# Designing a minibinder for a DUF1428 protein

The target is a DUF1428 domain-containing protein from Pseudomonadota.

Target sequence: MTYFSGTVCAVPTANKQKYRDHAAKAWTIFRKYGATRMIETWGADVPRGKLTDFYGAVQAKEDETIVFSWIEWPDKPTSDAAWEKMMSDPEMEKMFDMPFDGTRMIYGGFTPVYERGAHSGADYYQGFLLAVPEKNRQVYAEMADEGWQMFEKLGALGMIENWGDYVPHGKLTDFYRATKAEDGEMPLFSWVAWPDRATCDAAAKQMEADMADFDMSRMPFDGMRMMWAGFEPLFDSADMARAA

Starting binder sequence: MSEKERNKEIREEVAELFKIVKEKGLRSEEGKRAARRIAELLEESSGSKDPEMIKFRRKIAAEIIDFMLEEMTKR

Predicted complex (target, then binder):
Amino acid sequence: MTYFSGTVCAVPTANKQKYRDHAAKAWTIFRKYGATRMIETWGADVPRGKLTDFYGAVQAKEDETIVFSWIEWPDKPTSDAAWEKMMSDPEMEKMFDMPFDGTRMIYGGFTPVYERGAHSGADYYQGFLLAVPEKNRQVYAEMADEGWQMFEKLGALGMIENWGDYVPHGKLTDFYRATKAEDGEMPLFSWVAWPDRATCDAAAKQMEADMADFDMSRMPFDGMRMMWAGFEPLFDSADMARAA
Amino acid sequence: MSEKERNKEIREEVAELFKIVKEKGLRSEEGKRAARRIAELLEESSGSKDPEMIKFRRKIAAEIIDFMLEEMTKR
Repeated sequence: MTYFSGTVCAVPTANKQKYRDHAAKAWTIFRKYGATRMIETWGADVPRGKLTDFYGAVQAKEDETIVFSWIEWPDKPTSDAAWEKMMSDPEMEKMFDMPFDGTRMIYGGFTPVYERGAHSGADYYQGFLLAVPEKNRQVYAEMADEGWQMFEKLGALGMIENWGDYVPHGKLTDFYRATKAEDGEMPLFSWVAWPDRATCDAAAKQMEADMADFDMSRMPFDGMRMMWAGFEPLFDSADMARAA
Repeated sequence: MSEKERNKEIREEVAELFKIVKEKGLRSEEGKRAARRIAELLEESSGSKDPEMIKFRRKIAAEIIDFMLEEMTKR
């Protein structure tokens, strides 16, 4: 059963290439411990929000860009074992001098509750963070299928909804603060893969028009606390297999 | 010794060793030795179905990630 490490961080915009280079080094270590894919995406269309947004989620500074990233693992035990072993691996010295402030990074382990199509390998991604009442997990997954039918019709390549499995509280930032999660709610880490930004943007406009009369009280979560943004791929480990 | 008794010993030793790692850092030989011992102890308990051990391993993994992010941010 596939398992995901999800992360969001703020990276000095001037460090975009240094961040990509750092990601390539990180991948050699994650692959060693059984990771099957790693994708780093760079904020291209990241709006300010009323209650929540990606900038607040990671306390981003004016000269920083949001990065939305995941690591795919074949299963949860493989992911858990990897993190336990990496601390003692001398190759971790390759990860020192990160080109961003890691103390403001948010991260967690996630289990897919809904998955369709090719959610990785795309040229554009729409990333989502939200909090959902744990009691509504199944209802949320059912509504995600309805959402996928709309996304697919509008040209999406794939979609995944990731439910928090182990999402730690952080010292400065975490997914709970980011989403303003209330007691009994779990953060989700989700994305939709698109062939390009133009297709994503056109779909968003169409969905806004189609949903103008939608009864928001039927949502199994508080939509006012959901954030989303557009991201372009910066690093995809599948490309590294070809370039190595 | 029962699995639960051994698991409790492992949890206690890992907690003490992690204090050493936090204090000395992963750039020091003492910190590296403590980190290697933690890895050995967690490997010994891998696959355990003991609920207290499962809970501990999840907690320690998060603490390890936080520590490593802080360590990797330092110059």

Every structure and binding outcome here is a computed prediction rather than a measurement.

## 1. A61R

The binder's A61, in helix 3, has no steady contact with the target. Is a gain, a loss or no change in binding predicted from A61R?

Result: A large predicted gain. A61R enters the working design.

The arginine lies against the target's D80, E84 and Y166 and forms salt bridges with both acids. Its length and positive charge probably let it reach an acidic patch that alanine leaves unused, even with the target's positive K76 nearby. Elsewhere, the binder's R58 gains hydrogen bonds to the target's D165 and Y166, and its V21 settles against the target's M87.

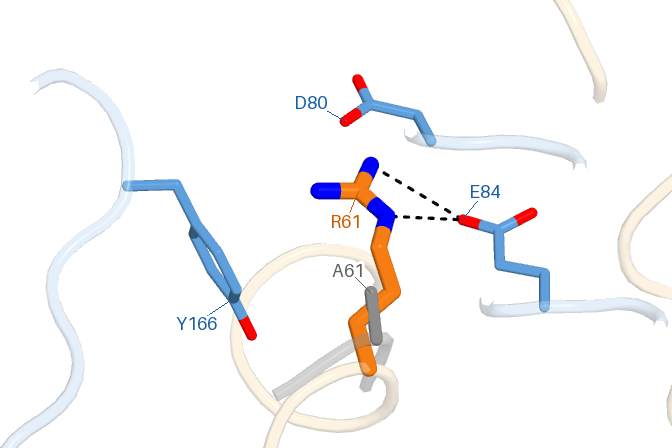
A61R beside the target's D80, E84 and Y166, with the old side chain gray, the new one orange and target residues blue. The close-ups each come from a single predicted structure, whose polar contacts are dashed; the discussion ignores those that don't recur across predictions.

## 2. L42K and E43L

In binder helix 2, L42 rests against the target's E84, while E43 only grazes the target's K85. Should we expect a mutant with L42K and E43L to keep, gain or lose binding?

Result: It is likely to lose binding. The working design stays as it is.

K42 forms a salt bridge with the target's E84, L43 finds no steady partner, and the binder's F18 and V21 leave the target's M87. The new bridge may add little because the binder's R57 and R61 already pair with E84. Removing an acid near K85 could also cost something, but we cannot separate the two substitutions.

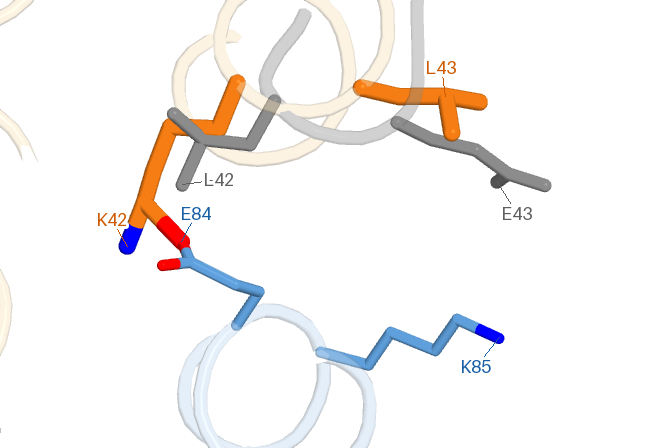
L42K and E43L with the target's E84 and K85.

## 3. R75Y

R75, at the binder's C-terminal tip, brushes the target's D97. What does R75Y do to predicted binding?

Result: Nothing notable; predicted binding holds steady, and R75 is retained.

The tyrosine leans on the target's F96, while the binder's M72 loses its backbone hydrogen bond to the target's D97. These changes may cancel, or the chain end may simply contribute little.

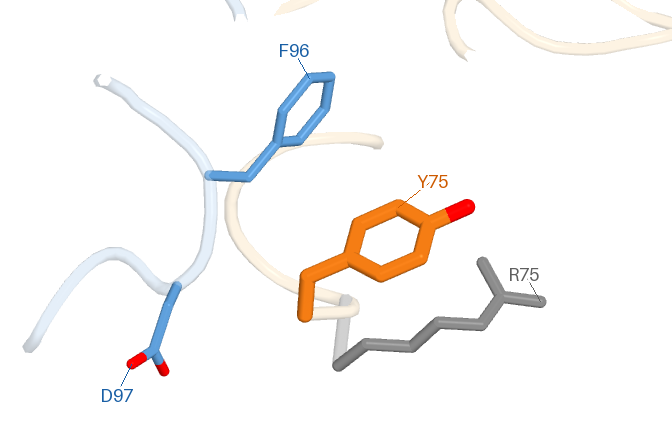
R75Y with the target's F96 and D97.

## 4. L69K

The binder's L69, in helix 3, sits against the target's G102, M105 and Y107. Is L69K predicted to improve on the working design?

Result: No, the two are roughly equal, and L69 stays.

Lysine keeps those contacts, reaches the target's T103 and donates a hydrogen bond to the backbone of M105. Its hydrocarbon stem can plausibly stand in for leucine, with the new bond offsetting the cost of bringing a charge into the interface.

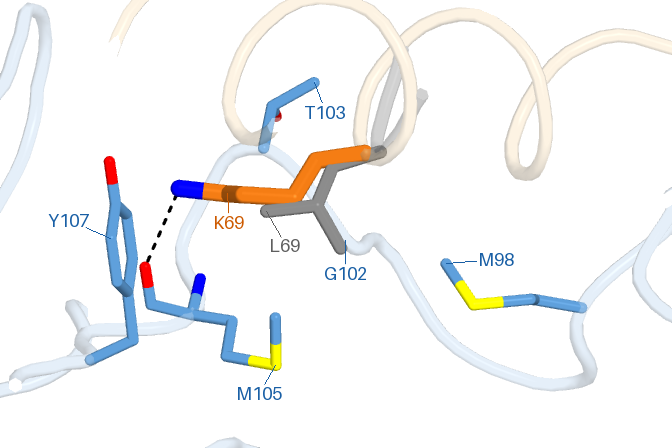
L69K with the target's M98, G102, T103, M105 and Y107.

## 5. E70T

Next along the binder's helix, E70 makes only glancing contact with the target's T103. Does E70T give a better, worse or equivalent predicted binder?

Result: An equivalent one in the model. The substitution is not carried forward.

Threonine touches T103 just as lightly. Neither side chain engages the target much, which probably explains why the charge is dispensable.

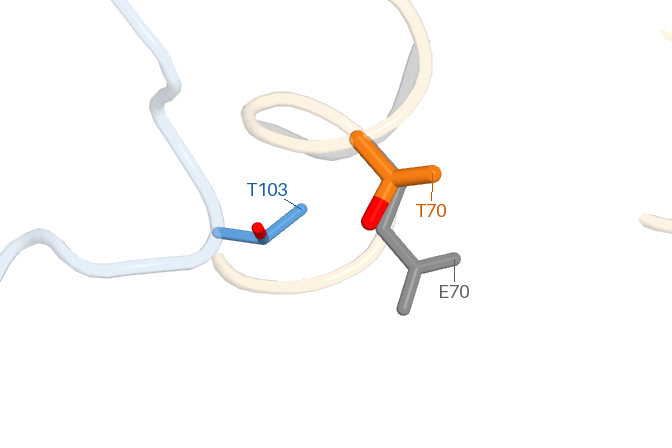
E70T with the target's T103.

## 6. L42I and E71R

The binder's L42 lies against the target's E84, and its E71, late in helix 3, skims the target's F96. Do L42I and E71R together bring a predicted gain, a loss or no change?

Result: A predicted loss. Neither substitution is kept.

I42 still meets E84 and R71 still skims F96, so the local contacts explain little. The binder's F18 and V21 again leave the target's M87. Isoleucine branches close to the backbone and might shift how the helices sit, but the charge reversal at 71 could equally be responsible.

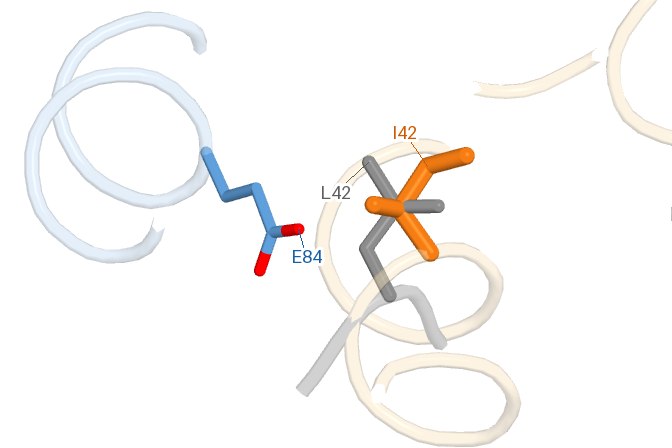
L42I with the target's E84.

## 7. R61F

The binder's R61 bridges to the target's D80 and E84 and rests on Y166. Is the R61F mutant expected to keep, gain or lose binding?

Result: It is likely to lose a great deal of binding. R61 remains.

The phenylalanine ring lies against the target's W83 and Y166, but both salt bridges disappear, as do the contacts of the binder's F18 and V21 with the target's M87. Aromatic packing seems a poor substitute for charge pairing here.

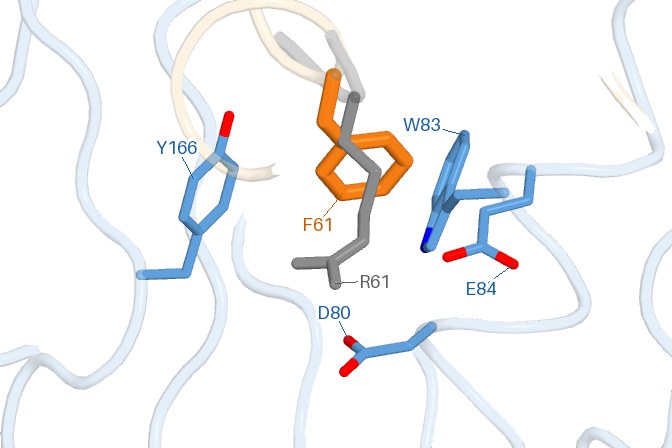
R61F with the target's D80, W83, E84 and Y166.

## 8. R61I

Take the same binder arginine, lying against the target's D80, E84 and Y166. What does R61I do to modelled binding?

Result: It weakens modelled binding sharply, and the working design is unchanged.

Isoleucine touches all three target residues but cannot form salt bridges. A new bridge between the binder's E70 and the target's K171 does not make up the difference. With alanine, phenylalanine and isoleucine all far behind arginine, we can infer that filling this space is not enough and that the positive charge matters.

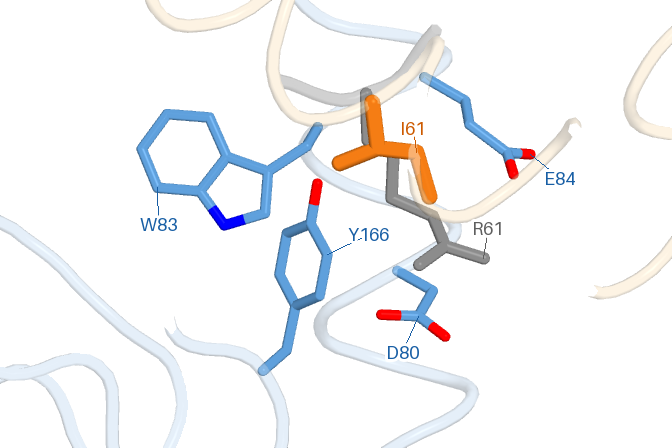
R61I with the target's D80, W83, E84 and Y166.

## 9. L26R and A39L

L26, in the loop between binder helices 1 and 2, nestles against the target's M87. A39, in helix 2, lightly touches the target's E84, K85 and S88. Are L26R and A39L together predicted to be an improvement?

Result: No, they are a large predicted step backward, and both are dropped.

R26 only brushes the target's M87, M92 and F96, while L39 presses on K85. The binder's F18 and V21 also lose M87. A charged side chain probably suits this greasy patch poorly, and extra bulk at 39 may push helix 2 outward. Either could drive the loss.

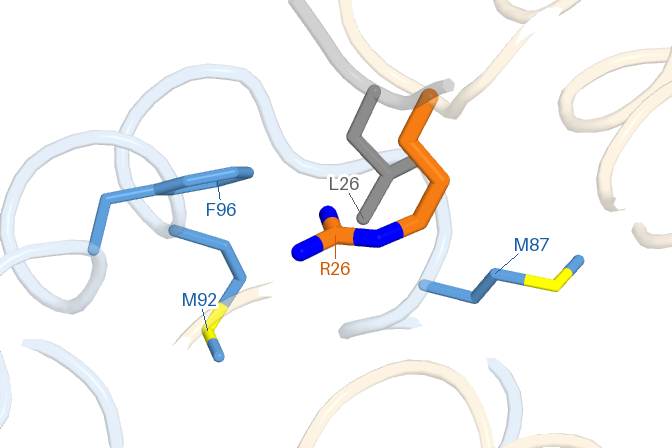
L26R with the target's M87, M92 and F96.

## 10. M72F and T73S

Near the end of binder helix 3, M72 contacts the target's M95 and M98, and its backbone hydrogen-bonds to those of D97 and M98. The binder's T73 hydrogen-bonds to the backbone of the target's G102. With M72F and T73S, do we expect a better, worse or equivalent binder?

Result: A better predicted binder. Both substitutions join A61R in the working design.

F72 fits against the target's M92, M95 and F96 and preserves the backbone bonds. S73 keeps the bond to G102 and sits close to the target's M98 and D101. A flat ring should suit these methionine and aromatic neighbours, and the smaller serine may let the helix end settle closer. The credit belongs to the pair.

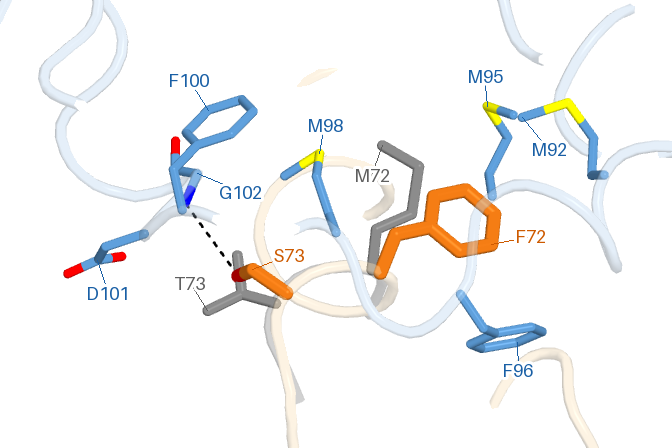
M72F and T73S with the target's M92, M95, F96, M98, F100, D101 and G102.

## 11. I65L

In the middle of binder helix 3, I65 rests on the target's W83 and Y107. What is the prediction for I65L: gain, loss or no change?

Result: A predicted loss. I65 is retained.

Leucine touches the same two rings, but the binder's F18, V21 and L26 all come away from the target's M87. The two side chains are equal in size, so shape is the likely cause: moving the branch point may reseat the binder slightly.

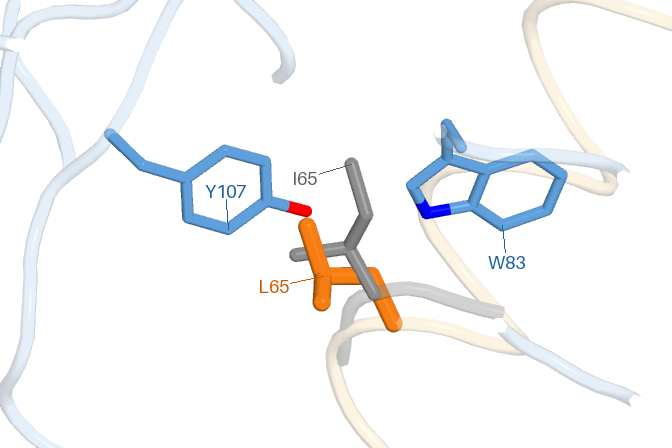
I65L with the target's W83 and Y107.

## 12. K59E and I64M

Both positions are in binder helix 3, where K59 has no lasting target contact and I64 lies against the target's M87. Would a mutant with K59E and I64M be expected to keep, gain or lose binding?

Result: It is likely to keep it. Neither substitution is adopted.

E59 remains out of contact. M64 holds on to M87 and extends to the target's E84. A flexible hydrophobic side chain appears to do the same job as isoleucine here.

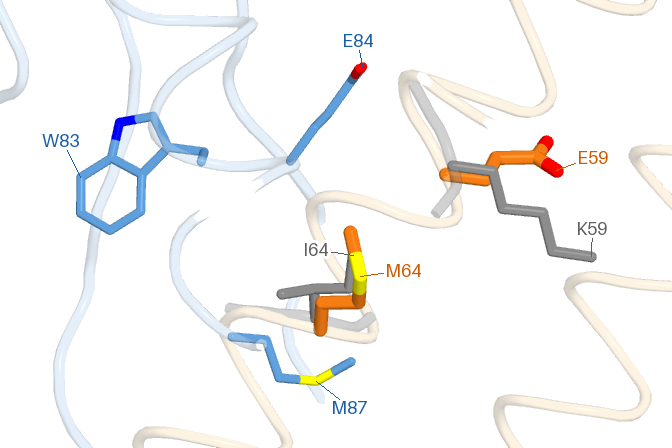
I64M and K59E with the target's W83, E84 and M87.

## 13. S45A and K59E

Neither S45, in binder helix 2, nor the binder's K59 touches the target steadily. What do S45A and K59E do to predicted binding?

Result: Nothing notable is predicted, and the working design stands.

The new residues also stay clear of the target, and the interface contacts are unchanged. Even a charge reversal seems to matter little when the side chain has no partner across the interface.

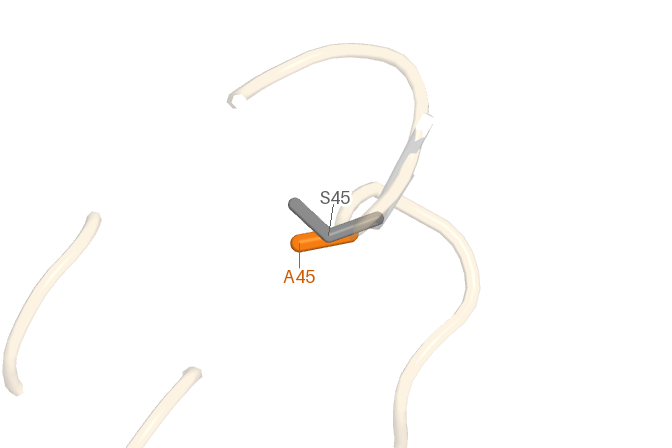
S45A, with no target residue close enough to be drawn.

## 14. R11M and I64M

R11, in binder helix 1, makes no steady target contact, while the binder's I64 meets the target's M87. Is the mutant with R11M and I64M predicted to beat the working design?

Result: No, it comes out roughly equal and is not carried forward.

M11 finds no partner, and M64 again spans the target's E84 and M87. Two mutants containing I64M now give the same outcome, which suggests that this substitution is tolerated but adds little.

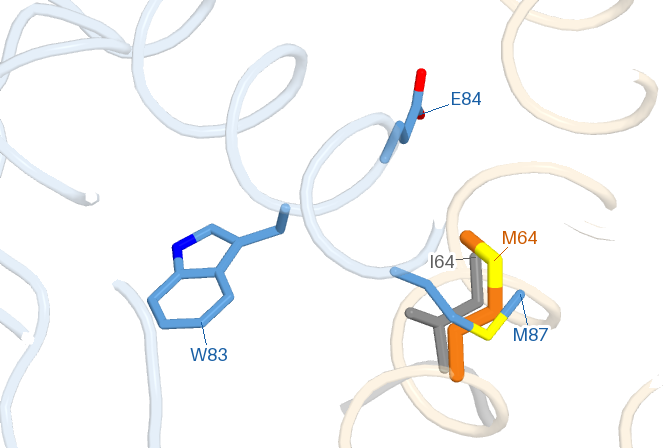
I64M with the target's W83, E84 and M87.

## 15. F72V and S73F

The binder's F72 lies among the target's M92, M95 and F96, with backbone hydrogen bonds to D97 and M98. Its neighbour S73 contacts the target's M98 and D101 and bonds to the backbone of G102. Do F72V and S73F make a better, worse or equivalent predicted binder?

Result: A far worse predicted binder. F72 and S73 stay.

V72 still touches M95 and F96 but loses M92 and the backbone bonds. F73 spreads over the target's M98, F100, G102 and M105, trading the G102 hydrogen bond for a backbone bond to T103. Swapping the large and small side chains probably pulls the helix end out of register with this target loop, though we cannot apportion the effect.

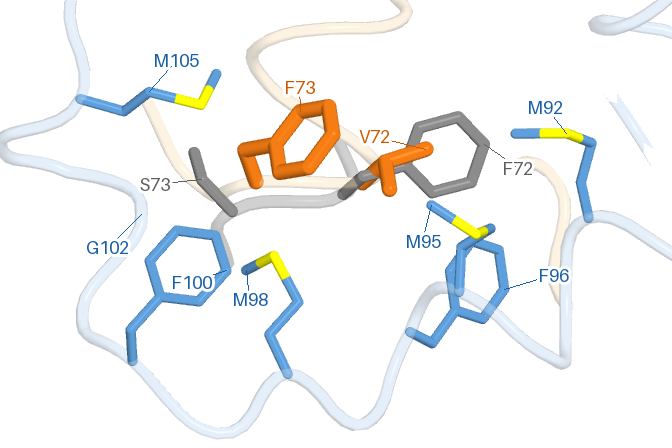
F72V and S73F with the target's M92, M95, F96, M98, F100, G102 and M105, the old binder laid onto the new pose.

## The best design

The best design carries A61R, M72F and T73S. It is predicted to bind far better than the starting design, and its interface is modelled with confidence.

Final binder sequence: MSEKERNKEIREEVAELFKIVKEKGLRSEEGKRAARRIAELLEESSGSKDPEMIKFRRKIRAEIIDFMLEEFSKR

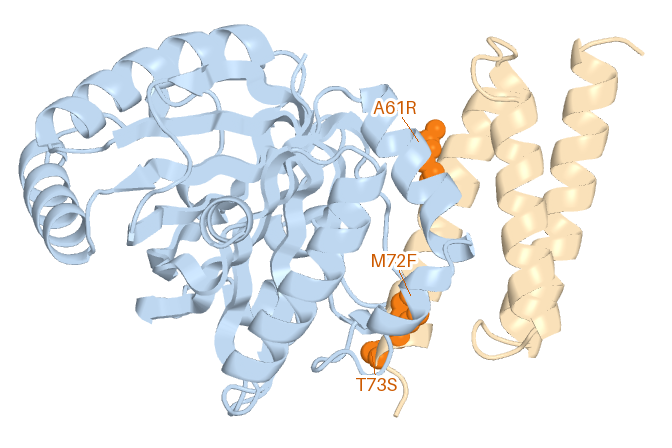
The final complex, with the target pale blue, the binder pale orange and side chains that differ from the start as orange spheres.

## What does this target want from a binder?

The predictions favor a binder whose helix 3 carries most of the interface. Above all, they favor arginine at binder position 61, paired with the target's D80 and E84 and flanked by the binder's R57 and R58. Small or hydrophobic side chains at 61 fare far worse.

Further along, they favor isoleucine over leucine at 65, against the target's W83 and Y107, with the binder's D66 hydrogen-bonded to Y107. At the helix end, they favor phenylalanine at 72 against the target's M92, M95 and F96, together with a small hydroxyl side chain at 73 that bonds to the G102 backbone. Reversing that size order is best avoided.

The target's M87 appears to want a hydrophobic surround, supplied by binder residues including F18, V21, L26, I64 and M68. Every mutant predicted to be worse loses the V21 contact, although that may be a symptom of a shifted pose. The predictions also favor keeping the binder's L26, A39, L42, E43 and E71, with the caveat that these were changed only in pairs.

The substitutions tried at binder positions 11, 45, 59, 64, 69, 70 and 75 make little predicted difference. An added contact alone is no guarantee of progress: the predictions favor matching charge and shape while preserving the contacts around them.